# Shaping a minibinder for a bacterial purine nucleoside phosphoramidase

Target sequence: MKDCVFCRIAAGEEPAEVLDETETAIAFRDIAPVAPVHVQLIPREHIPSAAEVGERHARVLVDLFLLAQRVSRAAGIAGRGWRLVTNVGREGGQHIEHLHLHLLGGRQMGWPPG

Starting binder sequence: DRRLEAARRAFRRAVRAFRASLLASGMTPEEAEATYRYVWRNPKDVGGRGLNLSPEQRRKVRAFQRGARRAMRELRRRAREHRFR

Folding the sequences together gives this model.
């Protein structure tokens, strides 16, 4: 989508610090991180949120988790632990209508989440 | 947010111009896209040394890379200014 900043990142039409990618997904650093490691993992395809995921997205979902594993190893947090967060809708805290997973780590993650 | 949008539009114009220059240099659309993707993915490879490029093409790559770094710095700066929830 031309008005989606994450679609533009996937197309190389928006500045981003890309860390890794597969055929279906891409990982890049958050520009305003809230943890020492804060990475965005997104499908290249515009999927609005986790609520719109279906069986046809099986490969991209697998790729998102594989990217999380690879990036966490490269960042040195695989053994320390990390968190994946995806937000759906206004009360879930979603601000960009393109499915994205926040990979967070490099410090103790708090509980409860919100 | 108007300044953020203007910076994003300026970057998209720069991307289009750079891709066009690759085509004008005789690349097929497939070659130009692969070249652009490499350059975008490998910002530390100044001038695209991992690619087989002419000196003129390398100069264009370096110029694009400088502009992209400036755009990223500006985006990070503006994102920090508006981070507060």
């Amino acid at each position: 989508m031309k008005d989606c900043v994450f679609c533009r990142i996937a197309a190389g039409e928006e500045p981003a610090e890309v860390l890794d990618e597969t055929e279906t997904a891409i990982a890049f650093r958050d520009i305003a991180p809230v943890a020492p490691v804060h990475v965005q993992l997104i499908p290249r395809e515009h999927i609005p949120s986790a609520a719109e995921v279906g069986e046809r997205h099986a490969r991209v979902l697998v790729d998102l988790f594989l990217l999380a594993q690879r990036v966490s190893r490269a960042a040195g947090i695989a053994g320390r632990g990390w968190r994946l967060v995806t937000n759906v809708g206004r009360e879930g805290g979603q601000h960009i209508e393109h499915l994205h997973l926040h990979l967070l780590g490099g410090r103790q993650m708090g509980w409860p989440p919100g | 947010d108007r300044r953020l949008e203007a910076a994003r539009r300026a970057f998209r114009r720069a991307v289009r111009a750079f891709r066009a220059s690759l085509l004008a240099s005789g690349m097929t659309p497939e070659e130009a896209e692969a070249t652009y993707r490499y350059v975008w993915r490998n910002p530390k490879d100044v001038g695209g040394r991992g690619l087989n490029l002419s000196p003129e093409q390398r100069r264009k790559v370096r110029a694009f890379q400088r502009g992209a770094r400036r755009a990223m710095r500006e985006l990070r700066r503006r994102a920090r200014e508006h981070r507060f929830r």

The site centres on the target's loop from G12 to V18, which follows a helix bearing R8 and A11 and leads toward a strand bearing D20 and E21. Nearby are I31, A32 and R44. The binder has 85 residues and three helices.

All structures and binding outcomes here are computed, not measured. Each candidate is compared with the reference, the best design so far. Initially this is the starting binder, which the modelling cannot place on the target with confidence.

## The three binder helices

The first candidate combines R12Y in helix 1 with M72E in helix 3, and predicted binding is reduced. One mutation replaces a positive charge with a ring, and the other makes a hydrophobic side chain acidic. Neither design has a dependable pose, so contacts cannot explain the difference.

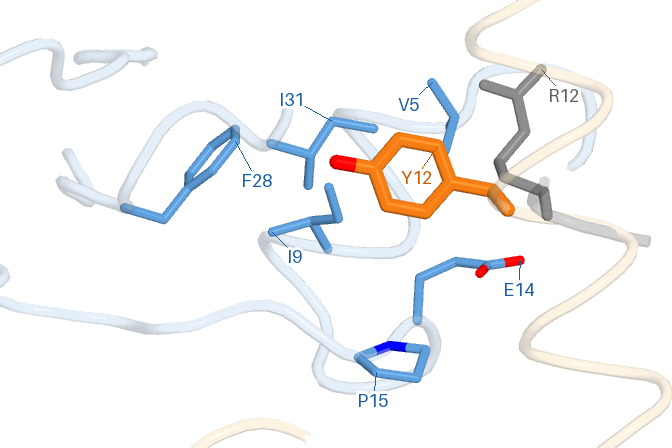
R12Y near target E14, P15 and I31, with the old binder overlaid on the new pose, the old side chain gray, the new one orange and target residues blue. Throughout, dashed lines are the polar contacts of just the one model drawn; the discussion ignores those that don't recur across predictions.

With Y36E and R37Q, both in helix 2, the modelled interaction gets weaker. The pose stays uncertain, though making the binder less positive may suit this glutamate-rich site poorly.

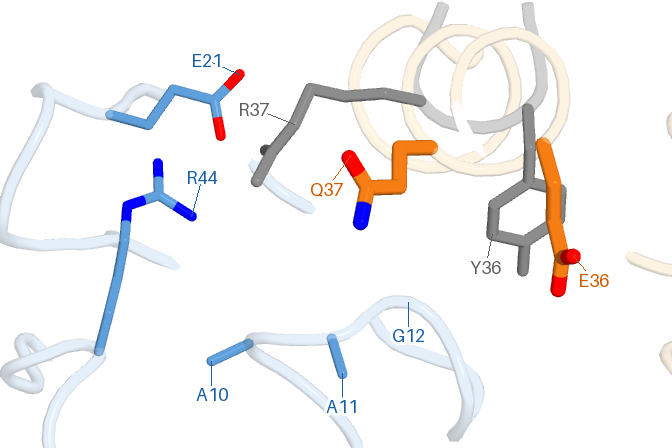
Y36E and R37Q with target A10, A11, G12, E21 and R44.

Pairing F11H with V15Y in helix 1 lowers predicted binding. Position 11 receives a smaller, more polar ring and position 15 gains bulk, but no reliable interface appears.

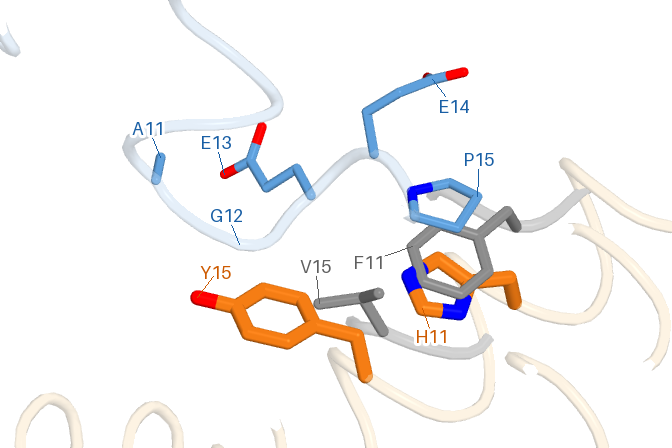
F11H and V15Y beside target A11 through P15.

F11M with R76L weakens the modelled interaction. A flexible chain replaces the ring in helix 1 and helix 3 loses a charge, with the binder's position still unresolved.

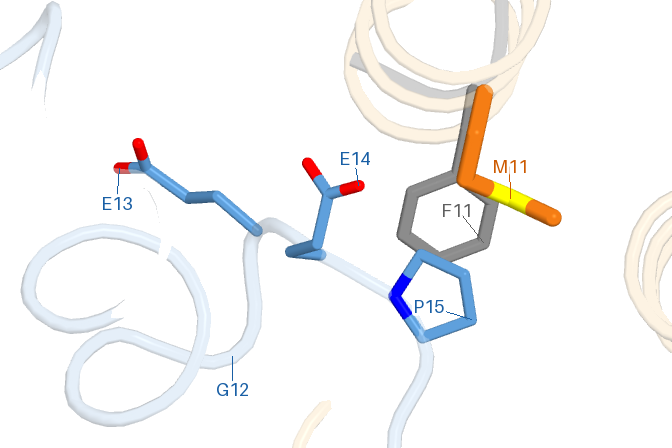
F11M beside target G12, E13, E14 and P15.

For R12L and R83Q, predicted binding is essentially unchanged. Removing these arginines from helices 1 and 3 does not settle the pose, and the reference stays.

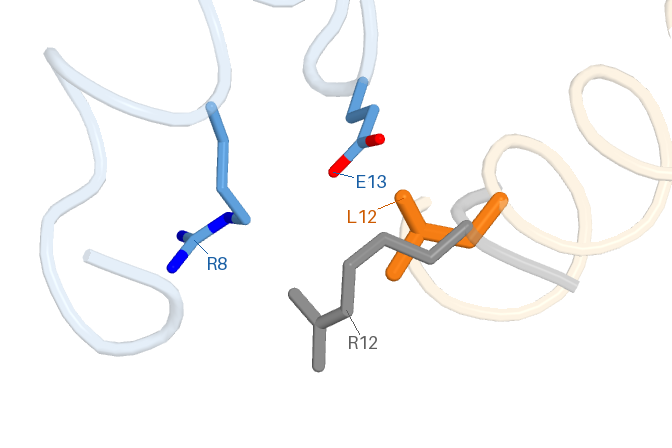
R12L near target R8 and E13.

R76L and A79M together reduce predicted binding. Both make helix 3 more hydrophobic, yet neither finds a convincing partner on the target.

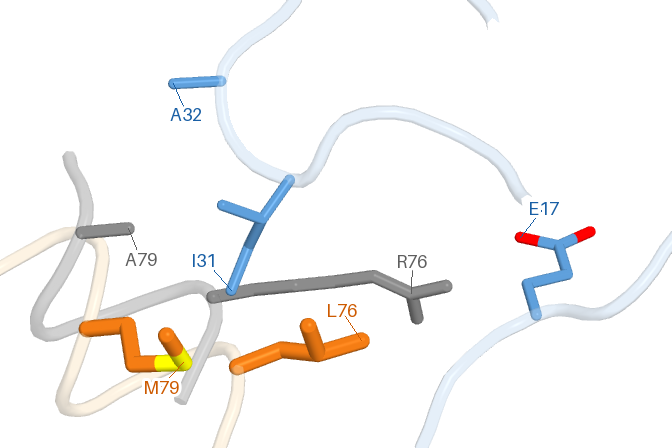
R76L and A79M near target E17, I31 and A32.

When F11W accompanies M72G, the modelled interaction gets weaker. Tryptophan enlarges the ring, while glycine removes a side chain and may loosen helix 3. There are no trustworthy contacts to separate these effects.

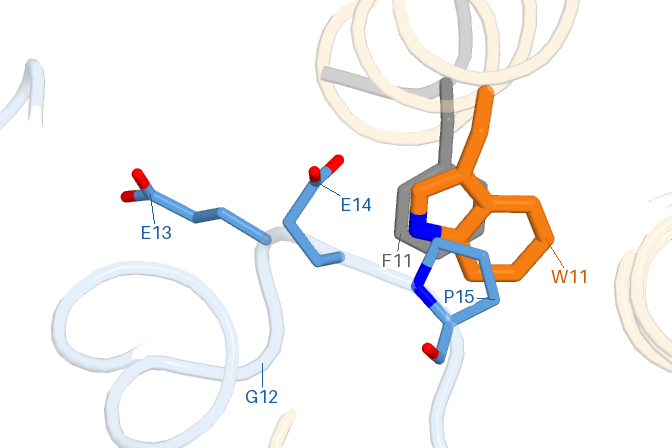
F11W beside target G12, E13, E14 and P15.

Predicted binding falls with F11P and W40Y. The pose remains undefined, but proline lacks the backbone NH used in helical hydrogen bonding and could distort helix 1. The smaller ring in helix 2 may also contribute.

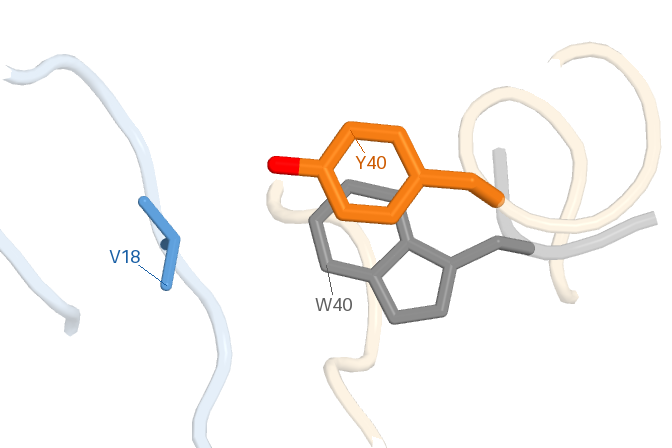
W40Y near target V18, with the old binder overlaid on the new pose.

F11V plus R12K gives a weaker modelled interaction. Lysine preserves the charge, whereas valine is small and less suited to a helix. Again, no firm pose supplies an explanation.

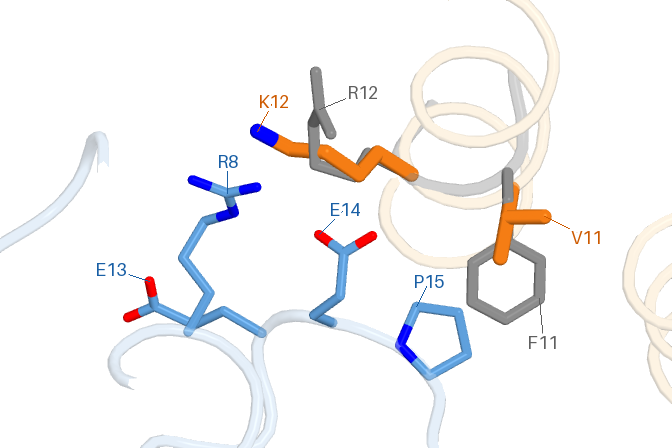
F11V and R12K near target R8, E13, E14 and P15, with the old binder overlaid on the new pose.

With F11Y and Y38R, predicted binding is greatly improved. A defined pose emerges, in which binder Y11 rests against target E13, E14 and P15. Tyrosine offers a flat face for proline and the glutamates' carbon chains, plus a hydroxyl that tolerates polar surroundings. Binder R38, in helix 2, makes no persistent contact, but could help through overall charge or by removing a competing hydrophobic surface. Neither mutation is tested alone, so the credit is shared. Both carry forward in the new reference.

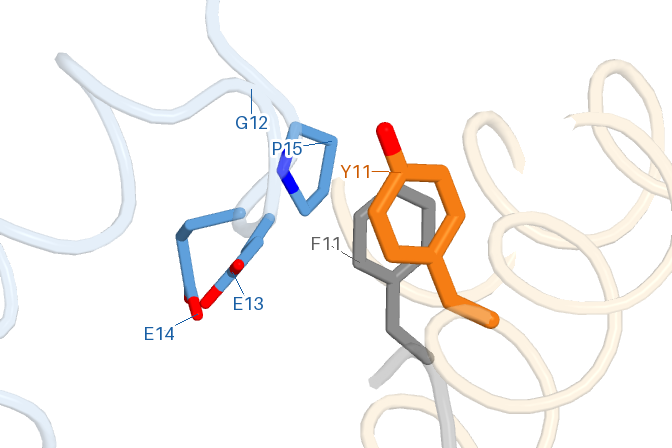
F11Y beside target G12, E13, E14 and P15.

## Around the target's G12–V18 loop

W40I and L75Y make the modelled interaction weaker. In the reference, binder W40 covers target I9, G12, V18 and I26, whereas isoleucine only grazes G12. In helix 3, Y75 keeps leucine's contact with target I31, reaches P15 and hydrogen-bonds to E14.

The pose also shifts. Binder R12 now lies against target R8 and E13, M72 moves from target I31 to A16, and R37 loses its hydrogen bond to the target's A10 backbone. The new contacts apparently fail to offset the losses, and the reference stays.

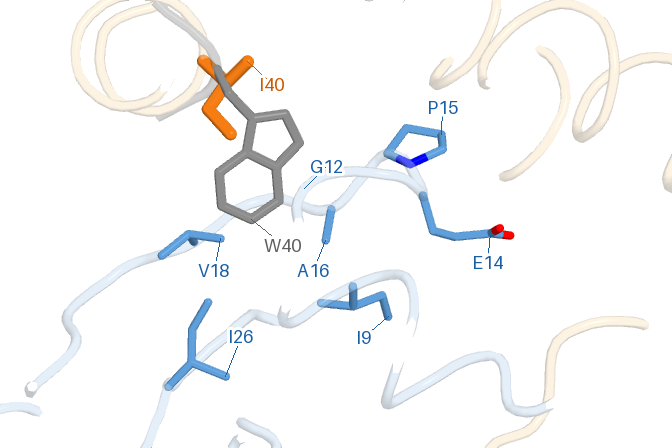
W40I with target I9, G12, V18 and I26.

Predicted binding drops sharply with R8E and A68P, and the pose becomes uncertain again. Binder R8, in helix 1, forms a salt bridge with target E14 in the reference, despite lying near the target's own R8. Glutamate would turn that attraction to E14 into repulsion. Binder A68 only brushes target P15, but proline there could kink helix 3. Either mutation might account for the loss.

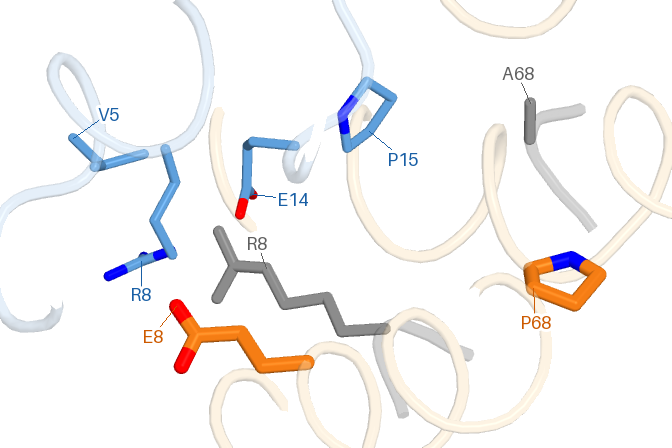
R8E and A68P near target V5, R8, E14 and P15.

Y36R and W40Q make the modelled interaction much stronger. Binder Y36 lies against target G12 and hydrogen-bonds to its backbone, while R36 only skims A11 and G12. Q40 gives up most of tryptophan's packing, but keeps target V18 and adds a hydrogen bond to the A16 backbone. Elsewhere, binder R37 settles against target E21 and releases the A10 backbone, M72 trades I31 for A16, and L75 leaves I31.

Glutamine's amide can pair with exposed loop backbone, as isoleucine cannot, and removing both rings may let helix 2 sit more comfortably. The mutations' separate contributions are unknown, and both enter the new reference.

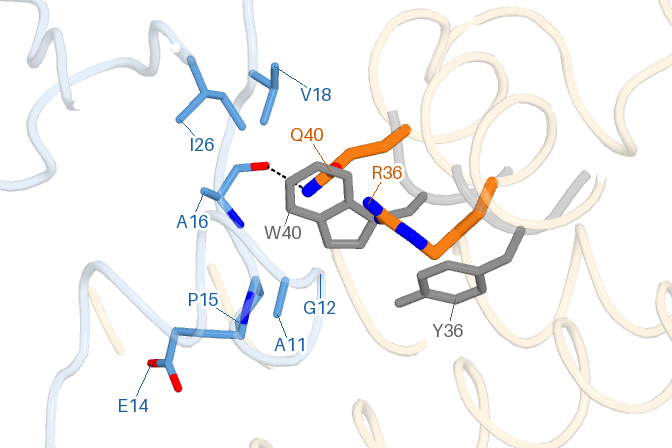
W40Q and Y36R with target A11, G12, A16 and V18.

## The edges of the interface

R16F with E33M greatly reduces predicted binding. Position 16, in helix 1, has no lasting target contact with either side chain, and position 33, in helix 2, loses only a faint touch on target A11. Binder Y11 even gains a hydrogen bond to the target's G12 backbone, while L75 and R76 reach target I31. These contacts do not explain the drop. Replacing charged residues with hydrophobic ones may instead unsettle the binder's surface.

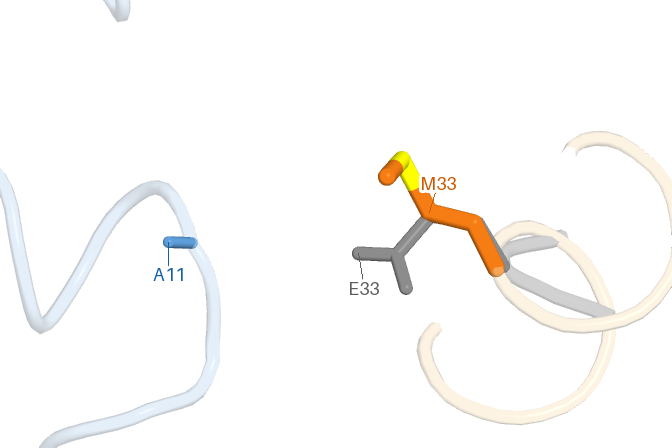
E33M near target A11.

E30A and G50A leave predicted binding about the same. Neither position, in helix 2 and a loop respectively, engages the target steadily before or after, which is consistent with the neutral result. The reference is kept.

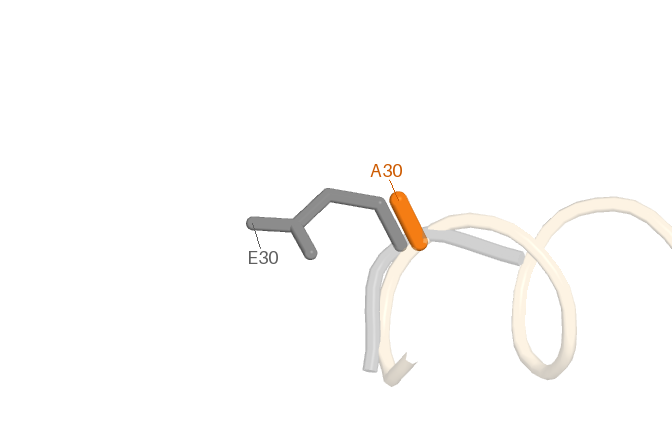
E30A, with no target residue close enough to show.

With A71V and F84R, both in helix 3, the modelled interaction hardly changes. Valine contacts target P15 as alanine does, and position 84 stays out of the interface. Binder A68 gains packing with target P15, and L75 with I31. Binder R41 exchanges packing on target E21 for a hydrogen bond to the L19 backbone, while Q40 loses its A16 and V18 contacts. These gains and losses may balance, and neither mutation is retained.

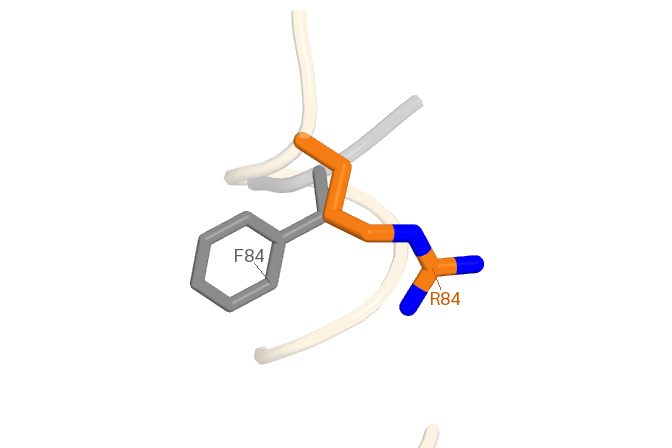
F84R, with no target residue close enough to show.

## The assembled interface

The best design carries F11Y, Y36R, Y38R and W40Q. It has a confidently modelled interface and far stronger predicted binding than the start.

Final binder sequence: DRRLEAARRAYRRAVRAFRASLLASGMTPEEAEATRRRVQRNPKDVGGRGLNLSPEQRRKVRAFQRGARRAMRELRRRAREHRFR

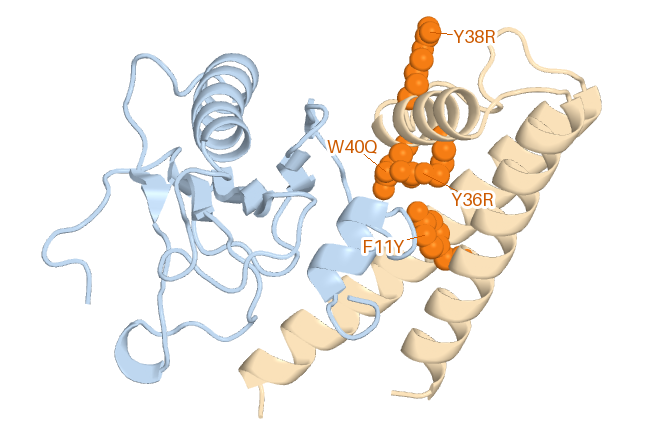
The final complex, with the target pale blue, the binder pale orange and side chains that differ from the start as orange spheres.

## What this target wants from a binder

The predictions favor positive side chains facing the target's glutamates. Binder R8 pairs with target E14, R19 with E13, R37 and R41 with E21, and R76 with E17. Placement matters, since binder R12 and R37 also lie near the like charges of target R8 and R44, respectively.

They also favor close packing around target P15, supplied by a tyrosine at binder position 11, a small nonpolar residue at 71 and methionine at 72. Binder M72 also covers target A16, R41 meets V18, and A79 meets A32. Polar groups reach the target's backbone, with binder R19 bonding to A11 and Q40 to A16, although the latter bond appears replaceable. In helix 2, the preferred combination is arginine at 36 and glutamine at 40 in place of large rings.

Because the mutations come in pairs, the cautions are tentative. The predictions argue against acidic residues facing the glutamates, proline or glycine within the helices, and hydrophobic replacements for charged residues such as binder R16, E33 and R76.